Side-chain changes in a nanobody against glutaconyl-CoA decarboxylase subunit gamma

The starting design was a 115-residue nanobody (VHH) that sat against a patch of strands and loops on the gamma subunit of glutaconyl-CoA decarboxylase from Marinilabiliaceae. All structures and binding outcomes here were computed, and none was checked by experiment.

Target sequence: MKLIHHTKNYTLSGDKKVNIQVRDNKLHKINNRRTTIDIEDIENDEFLIKINGKSHVGEVLDLKQNEVSVVINGNTYHFTVDTELASKRKEKLAKNSGKKIAKINAPLPGEIVAVLMSEGQEVHKGEPVLILEAMKMQNEIVSPVNGIIKSIQVKAEDTVMKDQMLFDVDPEK

Starting nanobody: QLQLVESGGGLVQAGGSMRLSCAASRNISEYYVGWHRQAPGKQRELVAKIWKKYIYYADSVKGRFTISRDNTKNTVYLQMNSLKVEDTAVYYCAANPLGSPNPYWGQGTQVTVSS

Backbone model:
């Protein structure tokens, strides 16, 4: 019998940069080394993680686009999650950064819960523009830059696909 | 039509704490409410905003300031801890319905942090 595995590689960036490989939606490798870490979702944004035979309960505190905060055993961890392609794209955009319109696309398919801002409104980097519910979690979709909301393509209760354009921001004041 | 009244400002020593209040004349439970500040000779800047459980803080105040609301009193609070001299400013409350570009503004309350 031939098995087909779906493998995805991510870069997690926080205090340290860590490369992970996910195979069939399970953590497989950390920095190219096989891992015995098991992670299981439980209710209310909580998860169970097993490390070296010991179980720990953690909680997702915050999920904004690709930025994640979790708490495990009273310790809070902050990191970003990027695919290899997204990391390379960010590097190219940083080198070519200028007065280009920032387009913000849906990072996941889901439903728009609320649109917090309107066209023509001034927005700050990191400020929530809309709330997207995906995978039973509400994600704040933030502006990546200071600027002016140029257009908003969605409204509350809309269903959106991954990579569907949500809004754009003119980075000039 | 909507009126916002800030209170709780005053003089405080560096390292101290202060709580600002923004009382609204009408129910603002569905409003996007925020605190802004303007130091002498500077542009007004966003400090914090709240809509339901969704909160934003400016980098300069993260970990020191906490925004909260009491919908039963139509009031939004800004708890300011570990105050610094650079936090000296007039603090304004602003509130707008979701998606509106034109907030209602309060008159402001002076916060002065002495060294």
């Amino acid at each position: 019998m031939k098995l087909i595995h779906h493998t995805k590689n991510y870069t997690l960036s926080g205090d340290k940069k860590v490369n992970i490989q996910v195979r069939d939606n399970k953590l497989h490798k950390i920095n190219n080394r096989r891992t015995t870490i098991d992670i299981e979702d439980i209710e209310n944004d909580e998860f169970l993680i097993k490390i070296n035979g010991k179980s720990h309960v953690g909680e997702v505190l915050d999920l904004k686009q690709n930025e994640v905060s979790v708490v495990i055993n009273g310790n809070t961890y902050h990191f970003t999650v990027d695919t290899e392609l997204a990391s390379k794209r960010k590097e190219k955009l940083a080198k070519n950064s200028g007065k280009k319109i920032a387009k913000i696309n849906a990072p996941l398919p889901g439903e728009i819960v609320a649109v917090l801002m309107s066209e023509g409104q001034e927005v700050h980097k990191g400020e929530p523009v809309l709330i997207l519910e995906a995978m039973k979690m509400q994600n704040e979709i933030v502006s990546p830059v200071n600027g002016i909301i140029k257009s908003i393509q969605v409204k509350a209760e809309d269903t959106v696909m991954k990579d569907q354009m949500l809004f754009d921001v003119d980075p000039e004041k | 039509q909507l009126q916002l009244v800030e209170s709780g400002g005053g003089l405080v020593q560096a390292g101290g704490s202060m709580r600002l209040s923004c009382a609204a004349s009408r129910n603002i439970s569905e409003y996007y409410v925020g605190w802004h500040r303007q130091a002498p000779g500077k542009q007004r800047e966003l400090v914090a905003k709240i809509w339901k459980k969704y909160i934003y803080y400016a980098d300069s105040v993260k970990g020191r300031f906490t925004i909260s609301r009491d919908n039963t009193k139509n009031t939004v609070y800004l708890q300011m801890n570990s105050l610094k001299v650079e936090d000296t400013a007039v603090y304004y409350c602003a509130a707008n319905p979701l998606g509106s570009p034109n907030p209602y503004w309060g008159q402001g309350t002076q916060v002065t942090v002495s060294s």

Residues are numbered sequentially along each chain, without an antibody numbering scheme. The nanobody's three CDR loops converged on target Leu116, which was touched by Tyr32 of CDR1, Trp51 of CDR2 and Leu98 of CDR3. Trp51 also reached target Ala114. Elsewhere in CDR2, Lys49 formed a salt bridge with target Glu127, Tyr56 lay against target Gly126 and Glu127, and Tyr54 rested on target Ile131 and Glu140 while hydrogen bonding to Gln138. In CDR3, the backbone of Gly99 made a hydrogen bond to target Ser118, and Pro101 met target Gln121. From the framework, Leu46 leaned on target His124.

Each mutant was built from and compared with the best design so far, called the reference. Initially that was the starting design.

The first mutant, L98Y, put an aromatic ring in place of the CDR3 leucine that lay against target Leu116. It scored below the reference, and the model could not place it on the target with confidence. Tyrosine may have been too bulky for the space the leucine occupied.

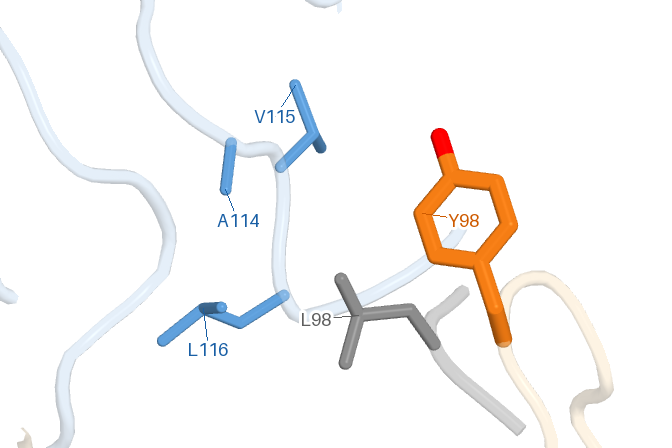
L98Y overlaid on the reference pose, with the old side chain in gray, the new one in orange, and target Ala114, Val115 and Leu116 in blue. Throughout, dashed lines are the polar contacts of just the one model drawn; only those that persist from model to model count as bonds in the text.

Y32I exchanged the CDR1 tyrosine, another partner of target Leu116, for a smaller, branched hydrocarbon. By the model this mutant was more likely to bind, and it became the reference. Ile32 kept the contact with Leu116, although the backbone hydrogen bond from binder Gly99 to target Ser118 disappeared. The contacts alone did not explain the gain, but a compact aliphatic group may have fitted the target leucine better than a phenol ring.

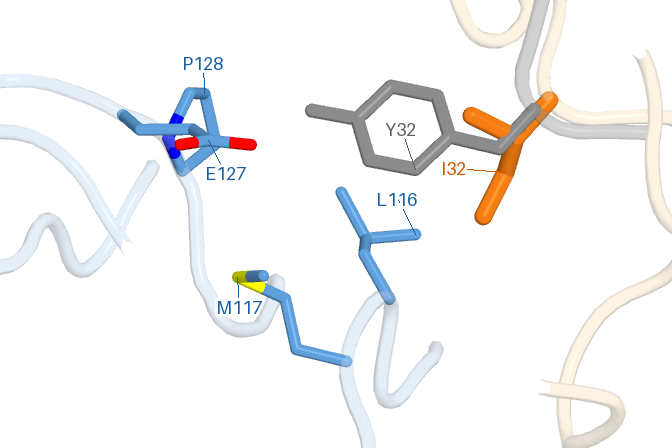
Y32I beside target Leu116, Met117, Glu127 and Pro128.

I32E then replaced that isoleucine, which rested on target Leu116, with a negatively charged glutamate. The mutant scored far below the reference and had no dependable placement. A carboxylate pressed against leucine would give up water without gaining a polar partner, which probably accounted for the drop.

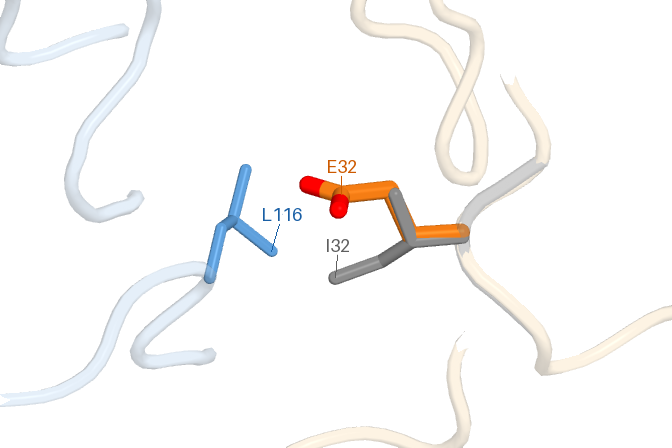
I32E superimposed on the reference pose, next to target Leu116.

In CDR2, Y54R substituted arginine for the tyrosine that covered target Ile131 and Glu140 and hydrogen bonded to Gln138. The model judged binding far less likely. No convincing arrangement of the complex emerged, so there was no evidence that the arginine paired with Glu140. A long, charged side chain may have been a poor cover for the nonpolar Ile131.

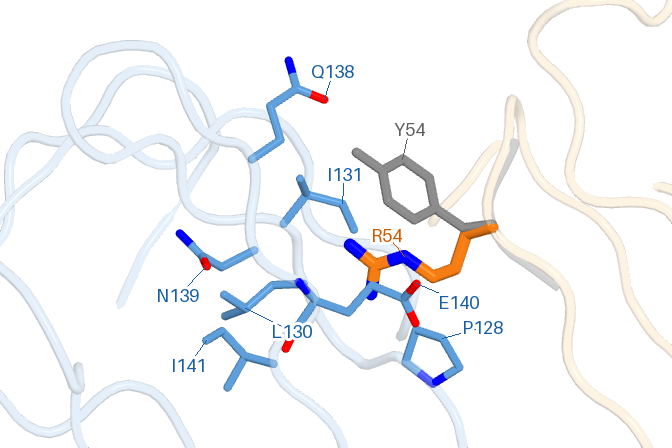
Y54R on the reference pose, among target residues including Ile131, Gln138 and Glu140.

P101H changed a CDR3 proline that, in the current reference, lay against target Ser118. This mutant scored below the reference. His101 kept that contact and added a hydrogen bond to the same serine, so the contacts gave no reason for the decline. Proline may have helped hold the loop in shape, and a hydrogen bond exposed to water often adds little.

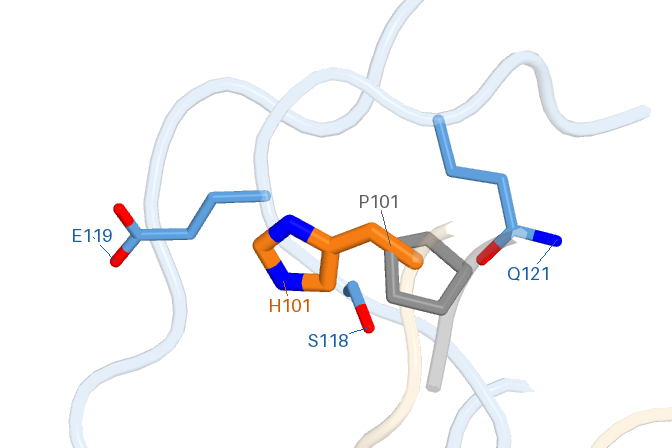
P101H with target Ser118, Glu119 and Gln121.

The double mutant I32Y/L98P restored the CDR1 tyrosine and put proline into CDR3, replacing side chains that both touched target Leu116. It was far less likely to bind, by the model, and its position on the target was uncertain. Tyrosine had already fared worse than isoleucine at position 32, and proline may have further loosened the packing around Leu116. This mutant alone could not apportion the loss.

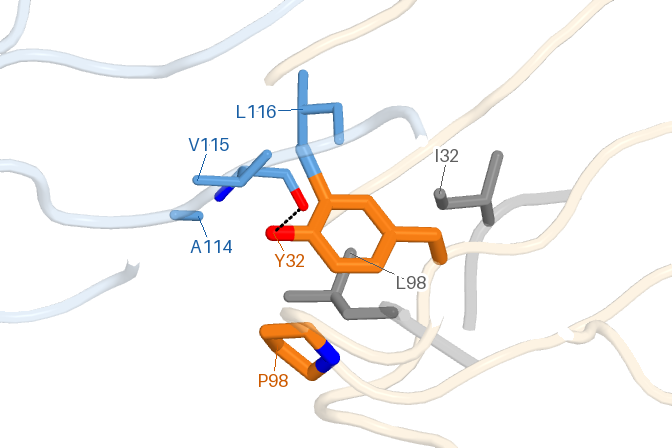
I32Y/L98P near target Ala114, Val115 and Leu116.

Y54D placed a short acidic residue where the tyrosine had met target Ile131, Gln138 and Glu140. The result fell far below the reference, with no reliable pose to inspect. Aspartate could have been repelled by Glu140. Since arginine had also done badly, however, the simpler inference was that this position needed nonpolar surface and tolerated neither charge.

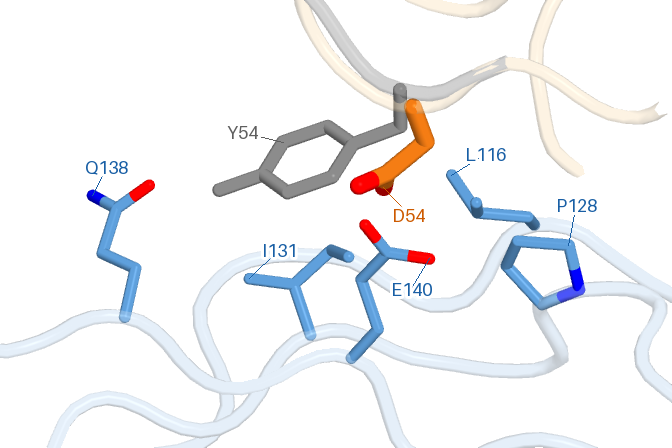
Y54D set on the reference pose, with nearby target residues including Pro128, Ile131 and Glu140.

Y56N swapped a CDR2 tyrosine for a small amide. In the reference, its ring stretched along the target loop at Gly126, Glu127 and Pro128. Binding became much less likely in the model, which did not settle on a bound arrangement. Glycine and proline offer a surface that suits a flat ring, and asparagine was probably too small and polar to cover it.

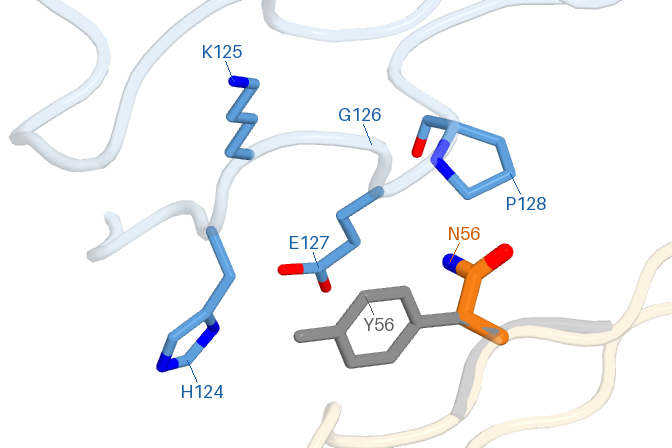
Y56N overlaid on the reference pose, along the target loop from His124 to Pro128.

With K49Q, a neutral glutamine replaced the CDR2 lysine that formed the salt bridge to target Glu127. The mutant scored far below the reference and could not be positioned reliably. Glutamine can donate hydrogen bonds but cannot balance a carboxylate's charge, which suggested that the ion pair mattered.

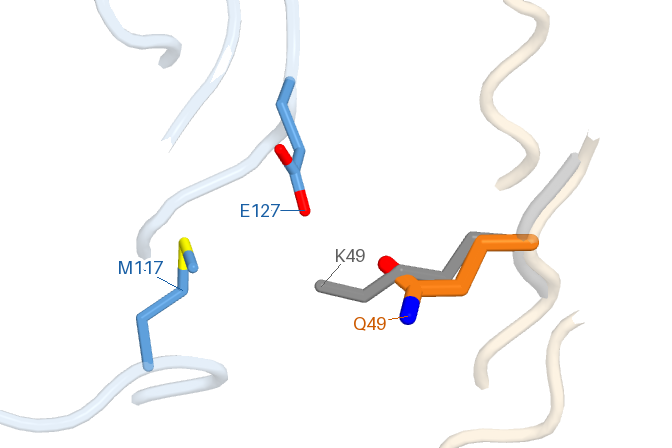
K49Q on the reference pose, with target Met117 and Glu127.

W51D turned the CDR2 tryptophan that lay over target Ala114 and Leu116 into aspartate. The model rated this mutant far less likely to bind and gave no trustworthy complex. The change removed a broad nonpolar face and brought a charge to a hydrophobic patch, and either effect could have been responsible.

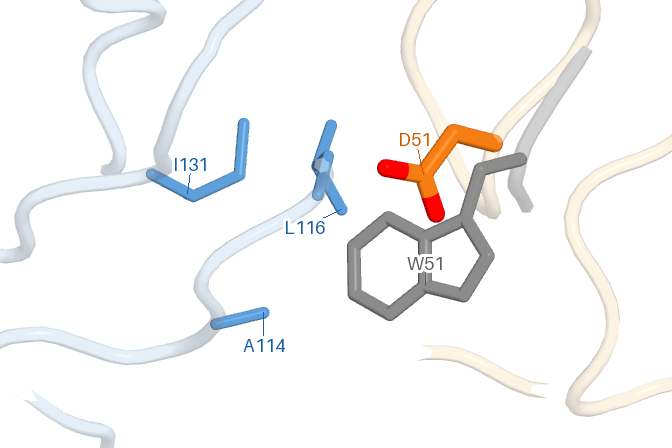
W51D superimposed on the reference pose, beside target Ala114, Leu116 and Ile131.

I55T/Y56F altered adjacent CDR2 residues. Ile55 had made no consistent contact with the target, while Tyr56 had lain along target Gly126, Glu127 and Pro128. The pair scored above the reference and was carried forward along with Y32I. Phe56 retained the tyrosine's contacts and also reached target His124, while Thr55 only grazed target Pro128 and Glu140. Losing the hydroxyl may have let the ring settle closer to the loop, or threonine may have suited a position at the edge of the interface. Neither change was tested alone, so the gain belonged to the pair.

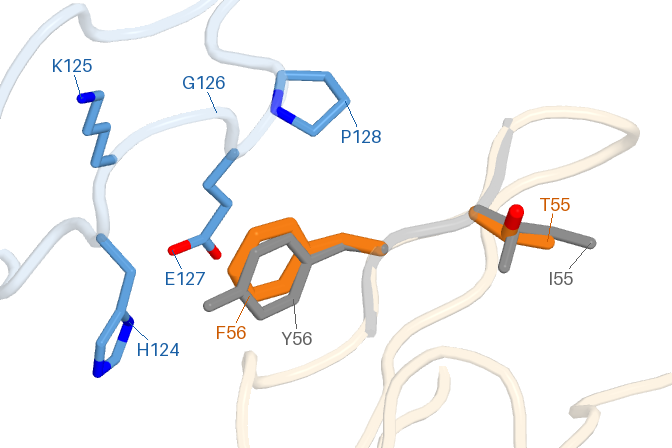
I55T/Y56F with target His124, Lys125, Gly126, Glu127 and Pro128.

L98P was next made by itself in the new reference, removing the leucine that pressed on target Leu116. By the model, it was less likely to bind. Pro98 merely brushed target Val115 and Leu116, and a new contact between binder Trp51 and target Ile131 did not make up the difference. Proline probably lacked the reach of leucine, and may also have constrained CDR3 unfavorably.

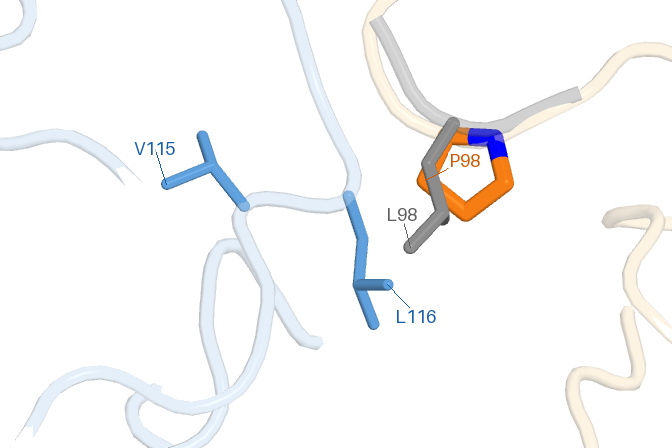
L98P near target Val115 and Leu116, with the reference binder overlaid on the mutant's pose.

K49Q was repeated with Thr55 and Phe56 in place. Here Lys49 both lay against target Glu127 and formed the salt bridge with it. The mutant again scored far below the reference, and its placement was unresolved. The same result in two backgrounds strengthened the inference that the interface depended on a positive charge opposite Glu127.

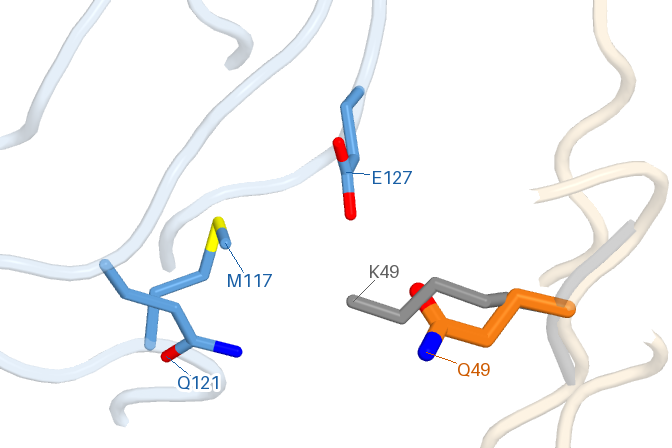
K49Q set on the reference pose, near target Met117, Gln121 and Glu127.

L98G took away the whole side chain through which this CDR3 position touched target Leu116. The model found the mutant far less likely to bind and offered no firm pose. Glycine would leave that part of Leu116 uncovered and make the loop more flexible, either of which could explain a larger loss than proline had caused.

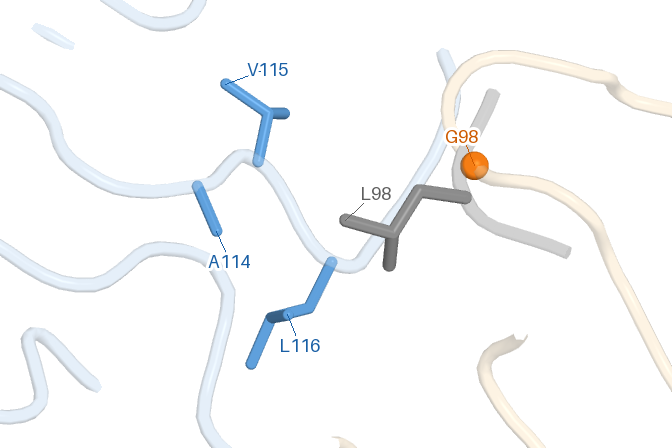
L98G beside target Ala114, Val115 and Leu116.

Y54I put isoleucine in place of the tyrosine that rested on target Ile131 and Glu140 and hydrogen bonded to Gln138. This mutant scored above the reference and replaced it. Ile54 gave up the hydrogen bond, stayed against Ile131 and Glu140, and gained contact with target Pro128. Taken with the arginine and aspartate results, this suggested that nonpolar packing was what counted here, and that the ring and its hydroxyl were dispensable.

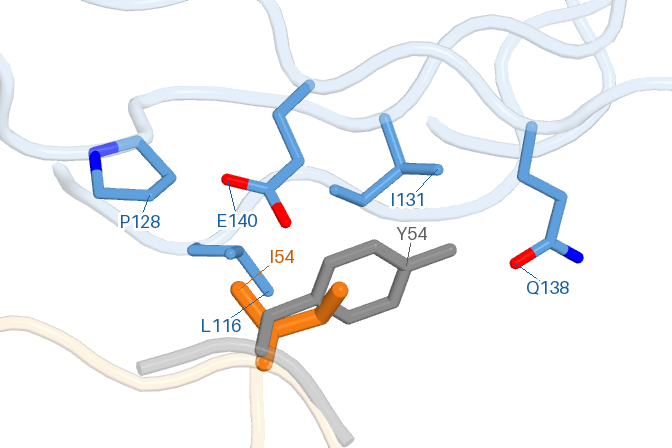
Y54I among target Leu116, Pro128, Ile131, Gln138 and Glu140.

W51Y/L98I combined two conservative changes. Trp51 had covered target Ala114 and Leu116, and Leu98 had also lain against Leu116. The combination was less likely to bind, by the model. Tyr51 touched target Leu116 and Ile131 but no longer Ala114, while Ile98 made only glancing contact with target Ala114, Val115 and Leu116. The smaller ring, the altered branching or both may have loosened the fit, and their effects could not be separated.

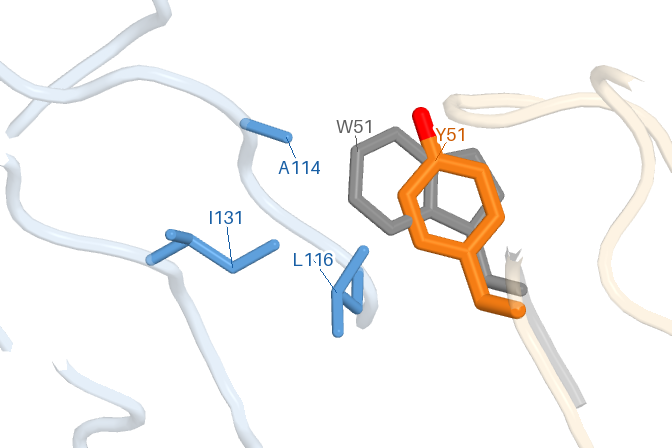
The W51Y change with target Ala114, Leu116 and Ile131.

The best design overall was the one produced by Y54I, carrying Y32I/Y54I/I55T/Y56F relative to the start. It scored far above the starting design, and its interface was predicted with moderate confidence.

Final nanobody: QLQLVESGGGLVQAGGSMRLSCAASRNISEYIVGWHRQAPGKQRELVAKIWKKITFYADSVKGRFTISRDNTKNTVYLQMNSLKVEDTAVYYCAANPLGSPNPYWGQGTQVTVSS

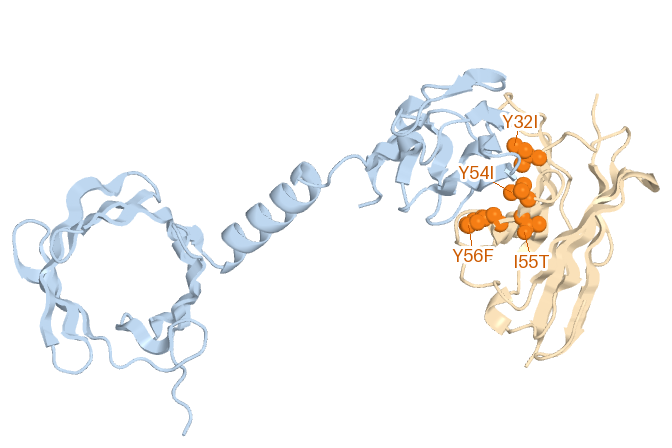
The whole final complex, with the target in pale blue, the nanobody in pale orange, and the side chains changed by Y32I/Y54I/I55T/Y56F as orange spheres.

The predictions favored a binder that surrounded target Leu116 with well-fitted nonpolar side chains: a compact isoleucine at position 32, a broad tryptophan at 51 that also covered target Ala114, and leucine at 98, which outscored every mutant that replaced it. Along the neighboring target loop, they favored the positive charge of Lys49 opposite Glu127 and an aromatic ring at 56, with Phe56 doing best in the company of Thr55. Position 54 was best served by a branched hydrophobic residue against target Pro128, Ile131 and Glu140. Proline was preferred to histidine at 101, beside target Ser118, while framework Leu46 still touched target His124 but was never varied.

The predictions argued against introducing charge at binder positions 32, 51 or 54, neutralizing Lys49, trading the ring at 56 for a small polar group, and enlarging or trimming Leu98. They also gave little reason to pursue individual hydrogen bonds on this surface, where close nonpolar packing and the salt bridge to target Glu127 appeared to matter more.